The target is a DUF7660 domain-containing protein from Actinomycetes.

Target sequence: MAWETGRFADISVRTVEQVRSQGDLADVVRCMRADLQGSGQREWENATLDRFLDALAAVAEGRTEVGKPTWSTVAELLVAATGYE

Starting binder sequence: MDIVKEIESRGLSVDALKVGNITLMRAENKKGTKRLNIQIKNGEVRLKLQSESGDRKEKVTKYSESLILEYIDLV

Folding the sequences together gives this model.
């Protein structure tokens, strides 16, 4: 039985919080792709491009935090978009 | 209530991601036989529990600490 949990991408929150550069961000994205190629295809809430982009717009729009976005902020948005519904 | 601490106190694994007013959590029991996904936004909570047998329990409702604890205790 495949898990259909509607989970966000299997990237540890600590890893996301430690993103400090464009290179770190690219590494996170590569890990997301690897997860999608594995169990994420069935387990992510948003495993198609259309759903992912829709969710990404929604989580980005919902961010109302003051202060400048950082590389970690971008990583958070990307990972959240995989699980947001 | 600190939902992450409640989940951890029961020996469950948890990852929680907070982006603006949205909180996403995933929890799993030690055996890997049950998983819980939680989304909190705008005073609502979405709870999805699934066992490895495929049984599912789902609720979308107004934020309720007792309901969240009820689902955590089923993992």

All structures and binding outcomes here are computer predictions, not measurements.

## Mutant 1: Gly32Tyr

Here Gly32Tyr is predicted to keep binding steady. This binder loop position only grazes the target's Trp3, whether it holds glycine or tyrosine, so the added ring seems to find little to rest against. The starting sequence remains the working design.

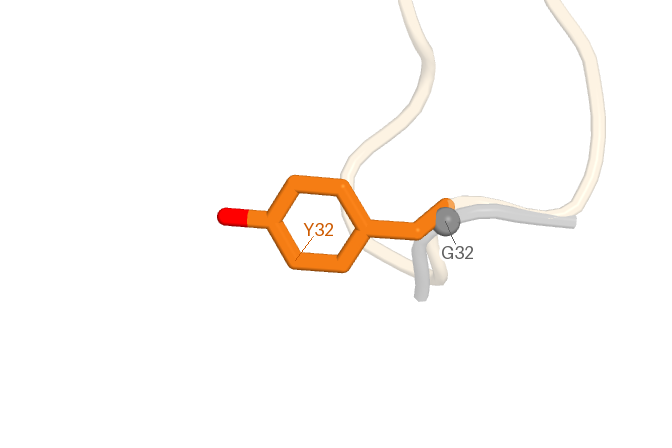
Gly32Tyr, with old in gray and new in orange; target residues are blue in close-ups, but none is near enough to appear here. Here and below, any dashes link polar atoms that lie close in one sampled model; the discussion ignores those that don't recur across predictions.

## Mutant 2: Gln39Met

As a variant of the working design, Gln39Met is modelled as an about equally effective binder. On the binder's third strand, Gln39 lies against the target's Tyr84 and hydrogen bonds to the backbone of its Glu85. Methionine gives up that bond but packs against both residues, which may compensate. Binder Lys48 also loses its salt bridge to target Glu85. Gln39 stays.

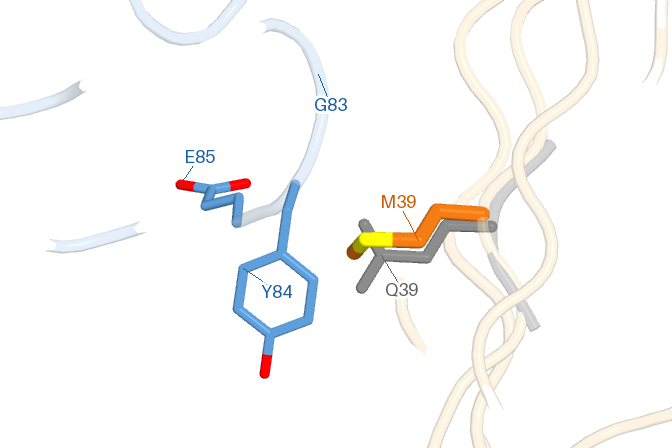
Gln39Met beside the target's Gly83, Tyr84 and Glu85.

## Mutant 3: Arg26His and Arg35Leu

With Arg26His and Arg35Leu together, affinity is expected to decrease. Binder Arg26, on the second strand, hydrogen bonds to the target backbone at Phe8 and Ala9 and forms a salt bridge with target Asp10, whereas the shorter histidine only meets target Arg7. On the third strand, Leu35 retains contact with target Trp3 but cannot pair with target Glu43. Either loss of polar contacts could be responsible, and neither mutation is kept.

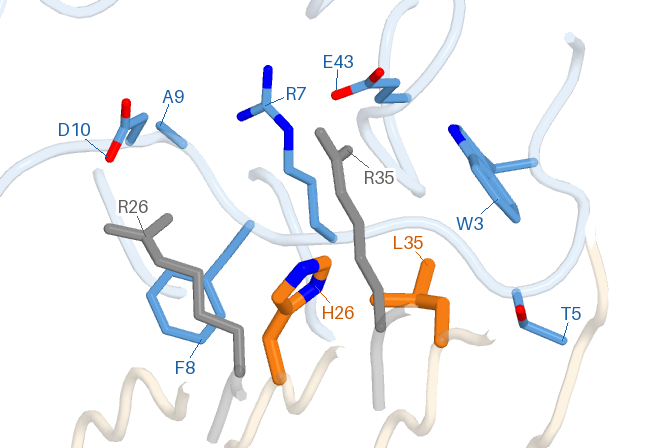
Arg26His and Arg35Leu among target residues including Trp3, Arg7, Phe8, Asp10 and Glu43.

## Mutant 4: Arg35Lys

Here Arg35Lys raises predicted binding. The binder's Arg35 pairs with target Glu43, but also brings its positive charge close to target Arg7. Lysine preserves the salt bridge and the contact with target Trp3, adds packing against target Thr5, and avoids the close approach to Arg7. Its compact charged tip probably suits a site where opposite and like charges are neighbours. Lys35 enters the working design.

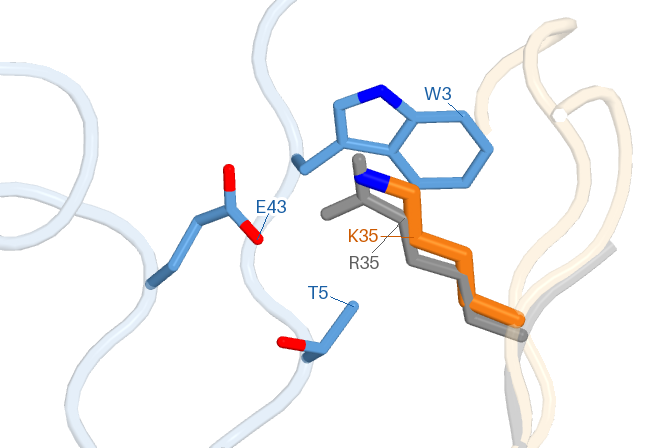
Arg35Lys with the target's Trp3, Thr5 and Glu43.

## Mutant 5: Ile22Val

As a variant of the working design, Ile22Val is predicted to be a stronger binder. On the binder's second strand, Ile22 touches the target's Val59 and Tyr84. Valine, one carbon smaller, keeps only Tyr84, while binder Val19 takes over the Val59 contact and binder Gln39 gains a hydrogen bond to the backbone of target Gly83. The reduced bulk may let the sheet settle more comfortably. Val22 is carried forward.

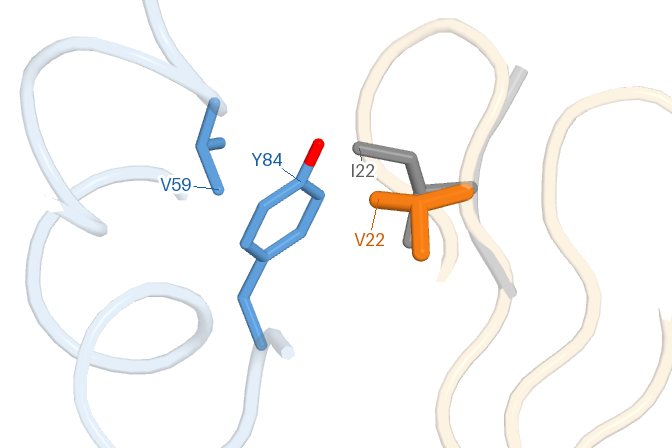
Ile22Val next to the target's Val59 and Tyr84.

## Mutant 6: Leu24Met and Gln50Asp

With Leu24Met and Gln50Asp, computed affinity decreases. On the binder's second strand, Met24 covers the same target residues as leucine: Phe8, Ala80 and Gly83. On the fourth strand, Gln50 rests against target Trp3 and hydrogen bonds to the backbone of target Glu4, while Asp50 touches only target Thr5. The contacts point toward position 50, although this pair cannot separate the effects. Both mutations are dropped.

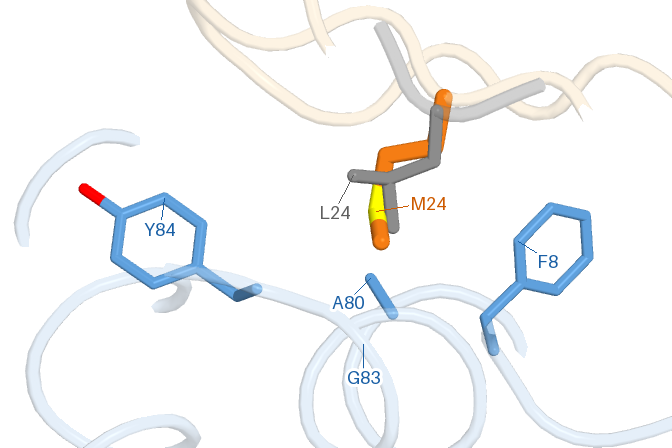
Leu24Met facing the target's Phe8, Ala80, Gly83 and Tyr84.

## Mutant 7: Asp15Glu and Lys18Thr

Here Asp15Glu and Lys18Thr together raise modelled binding. Both sit on the binder's first strand. Glu15 keeps aspartate's packing against target Val13 and adds a hydrogen bond to its backbone, plausibly through longer reach. Position 18 has no consistent target contact before or after. The new bond is an attractive explanation, but neither mutation is tested alone. Both join the working design.

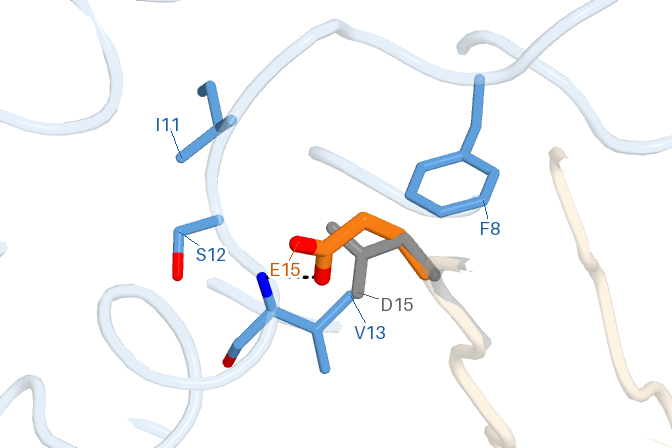
Asp15Glu near the target's Phe8, Ile11, Ser12 and Val13.

## Mutant 8: Leu17Ala

As a variant of the working design, Leu17Ala is predicted to be a much weaker binder. Leu17 projects from the binder's first strand into a largely hydrophobic patch formed by the target's Phe8, Val13, Glu76, Val79 and Ala80. The mutant cannot be placed reliably on the target, probably because a methyl group leaves too much of this patch unfilled. Leu17 stays.

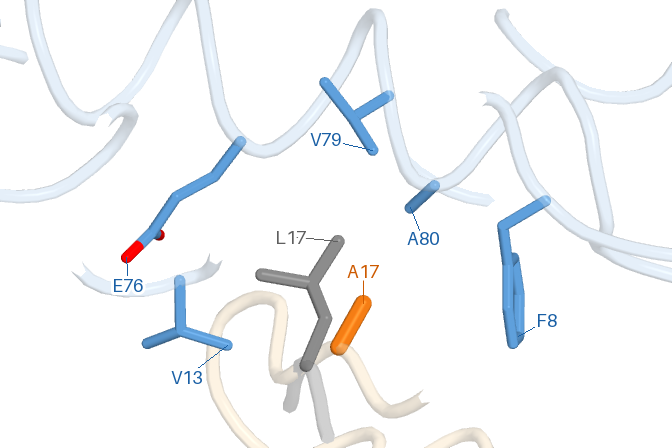
Leu17Ala amid the target's Phe8, Val13, Glu76, Val79 and Ala80.

## Mutant 9: Glu15Leu and Leu17Glu

With Glu15Leu and Leu17Glu, affinity is expected to fall sharply. No dependable bound arrangement emerges, so the explanation rests on the old contacts. Leucine at binder position 15 has no side-chain group to hydrogen bond with target Val13. Glutamate at 17 would put a negative charge into the hydrophobic patch, next to target Glu76. The swap is rejected.

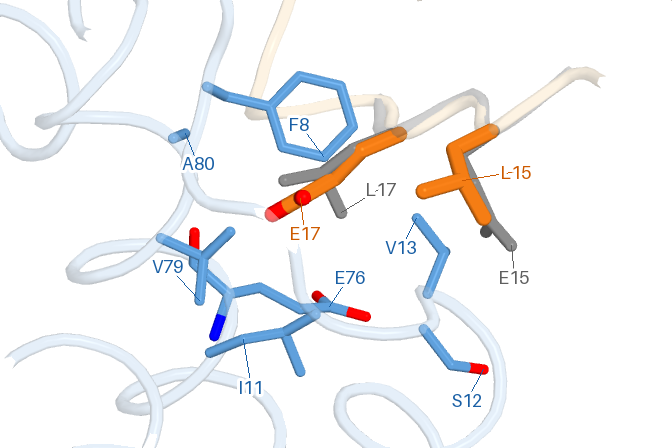
Glu15Leu and Leu17Glu laid onto the working design's pose, with target residues including Phe8, Val13, Glu76 and Ala80.

## Mutant 10: Glu52Pro

Here Glu52Pro greatly lowers predicted binding. From a binder loop, Glu52 lies against the target's Met1 and Trp3. Proline makes no lasting contact, binder Lys35 also loses Trp3, and binder Asn37 and Gln39 lose hydrogen bonds to target Gly6 and Gly83, respectively. Proline's constrained backbone may reshape the loop and disturb the seating of the sheet. Glu52 is retained.

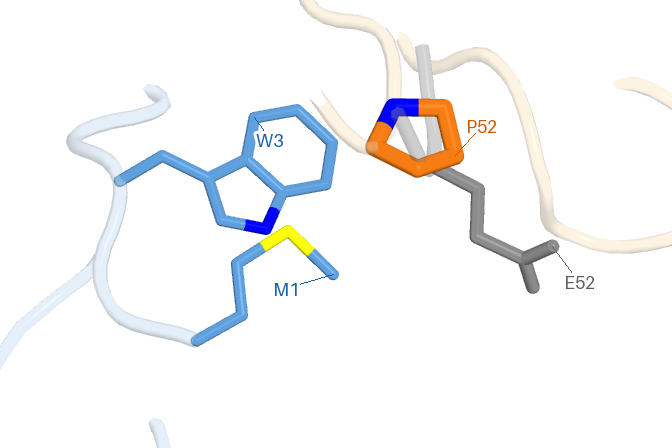
Glu52Pro beside the target's Met1 and Trp3.

## Mutant 11: Lys35Phe

As a variant of the working design, Lys35Phe is modelled as a far weaker binder. The ring still meets the target's Trp3 and Thr5 and also reaches its Arg7, but the salt bridge to target Glu43 disappears. Extra packing apparently cannot replace charge pairing at this third-strand position. Lys35 stays.

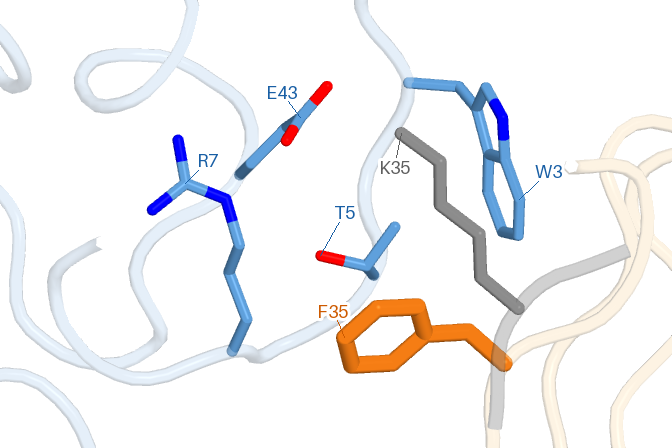
Lys35Phe with the target's Trp3, Thr5, Arg7 and Glu43.

## Mutant 12: Lys35Arg

With the reversion Lys35Arg, affinity is expected to decrease. Arginine holds on to the target's Glu43 and Trp3, but loses its Thr5 and again sits near its positively charged Arg7. This mirrors mutant 4 and suggests that the shape and placement of the charge matter along with its sign. The working design keeps lysine.

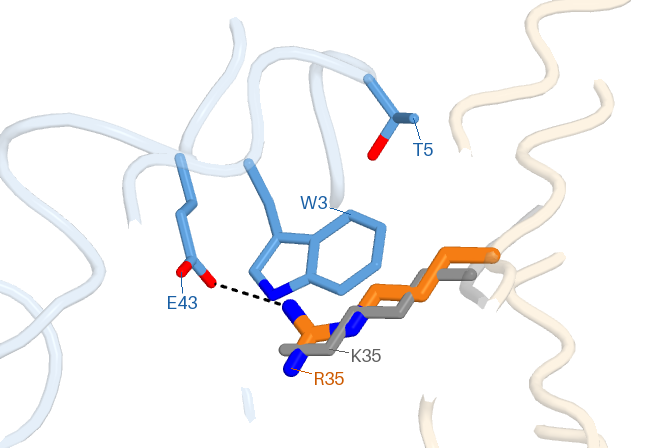
Lys35Arg near the target's Trp3, Thr5 and Glu43.

## Mutant 13: Leu17Met

Here Leu17Met lowers computed binding. From the binder's first strand, methionine reaches the same target residues as leucine, so the contacts do not explain the decline. Branched leucine may fit the patch more snugly, or the more flexible methionine may cost more to hold still. Leu17 is retained.

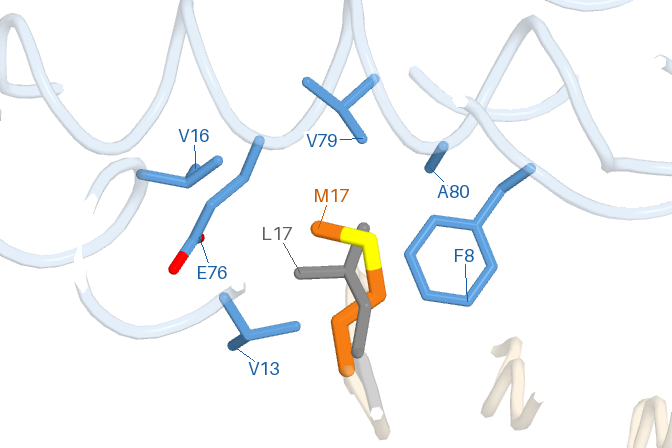
Leu17Met among the target's Phe8, Val13, Val16, Glu76, Val79 and Ala80.

## Mutant 14: Ala16Met and Arg26Trp

As a variant of the working design, the mutant with Ala16Met and Arg26Trp is predicted to bind far more weakly. Its position on the target is uncertain. Binder Ala16, on the first strand, only brushes target Val13, whereas binder Arg26 pairs with target Asp10 and hydrogen bonds to the target backbone at Ala9 and Ile11. Bulky, neutral tryptophan is unlikely to reproduce that network, though Met16 may also contribute. Neither is kept.

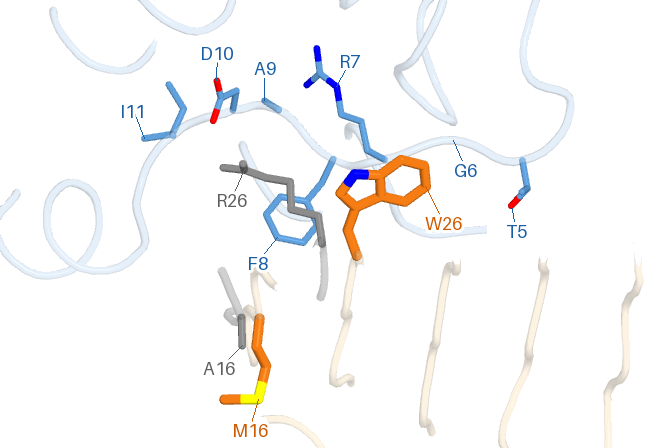
Ala16Met and Arg26Trp along the target segment from Thr5 to Ile11.

## Mutant 15: Ala16Val and Asn37His

With Ala16Val and Asn37His, predicted affinity drops steeply. Binder position 16 remains at the fringe of target Val13. On the binder's third strand, Asn37 hydrogen bonds to the backbone of target Gly6; histidine instead presses against the target's Thr5, Gly6 and Arg7, and binder Arg26 and Lys35 lose some packing. The ring may crowd this target loop, but an effect of Val16 cannot be excluded. Both mutations are discarded.

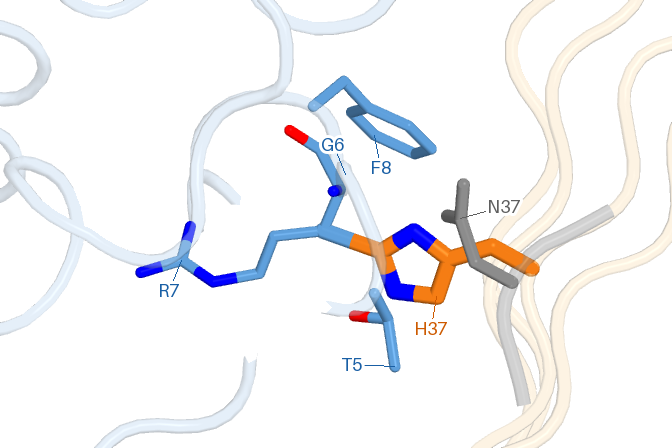
Asn37His against the target's Thr5, Gly6, Arg7 and Phe8.

## Mutant 16: Gln50His

Here Gln50His is predicted to lower binding. Like aspartate in mutant 6, histidine on the binder's fourth strand touches target Thr5 while giving up target Trp3 and the hydrogen bond to the backbone of target Glu4. Binder Lys35 loses its packing too. Glutamine's long, flexible amide side chain seems better matched to this backbone than either replacement, and it stays.

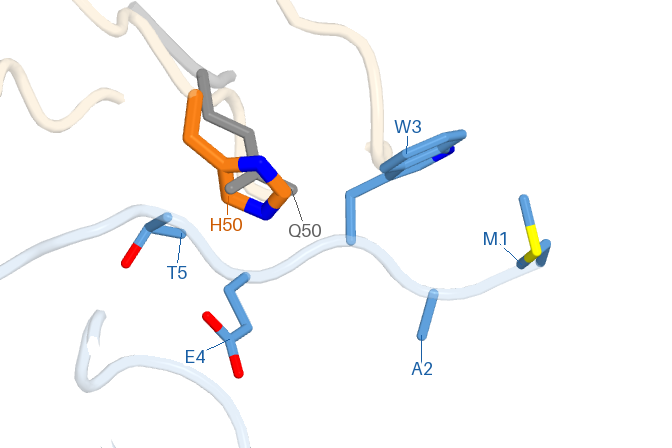
Gln50His beside the target segment from Met1 to Thr5.

## Mutant 17: Lys35Arg and Glu52Lys

As a variant of the working design, the mutant with Lys35Arg and Glu52Lys is modelled as a weaker binder. Binder Arg35 again approaches target Arg7 and loses target Thr5. In the binder loop, Lys52 keeps target Trp3 but not target Met1. Since Lys35Arg is unfavorable alone, this result says little about the charge reversal at 52. Neither mutation is adopted.

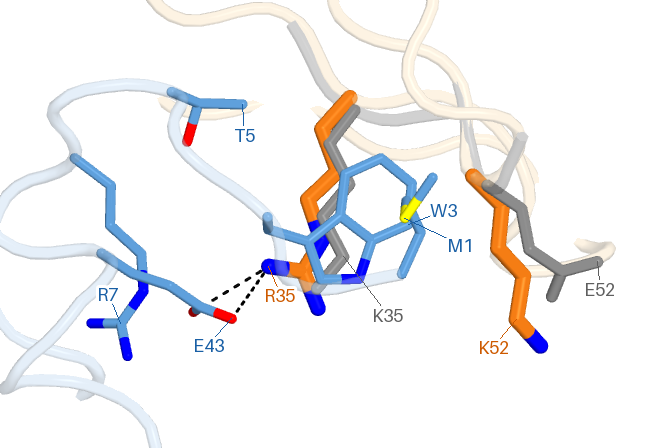
Lys35Arg and Glu52Lys with the target's Met1, Trp3, Thr5, Arg7 and Glu43.

## Mutant 18: Asn21Leu

With Asn21Leu, affinity is expected to decrease greatly. Binder Asn21 makes only glancing contact with target Gly62, yet the mutant yields no reliable complex, a result the contacts leave unexplained. The residue lies in the loop between the first two strands, where asparagine may support a turn that leucine adopts less readily. Asn21 stays.

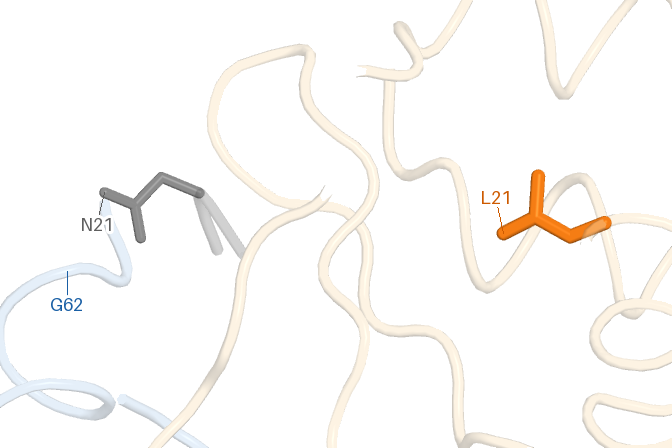
Asn21Leu superimposed on the working design's pose, near the target's Gly62.

## The final design

The best design is mutant 7, which carries Asp15Glu, Lys18Thr, Ile22Val and Arg35Lys. It is predicted to bind far better than the starting design, and its interface is modelled with confidence.

Final binder sequence: MDIVKEIESRGLSVEALTVGNVTLMRAENKKGTKKLNIQIKNGEVRLKLQSESGDRKEKVTKYSESLILEYIDLV

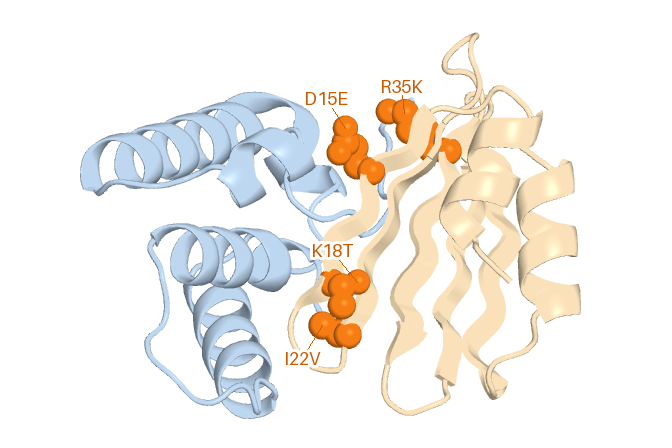
The whole final complex, with the target pale blue, the binder pale orange and the side chains that differ from the start as orange spheres.

## What the target wants

The predictions favor a sheet that combines a hydrophobic patch with polar side chains reaching the target's exposed backbone. Binder Leu17, Val19, Val22 and Leu24 cover the surface around the target's Phe8, Val13, Val59, Ala80 and Tyr84. Leucine is preferred at 17, even over methionine, and valine over isoleucine at 22.

Along the target's N-terminal loop, the predictions favor binder Lys35, which pairs with target Glu43 without crowding target Arg7, and binder Gln50, which bonds to the target backbone at Glu4. Binder Arg26 paired with target Asp10, and binder Asn37 and Glu15 bonded to the target backbone, also belong to the favored arrangement, though their evidence comes from double mutants. Binder position 39 accepts glutamine or methionine, and position 32 glycine or tyrosine.

The predictions argue against a small or charged residue at binder position 17, arginine or an uncharged residue at 35, and rings in place of the backbone-bonding side chains at 26, 37 and 50. The binder's loops need care as well: the favored choices are Asn21 and Glu52, with leucine at 21 and proline at 52 best avoided.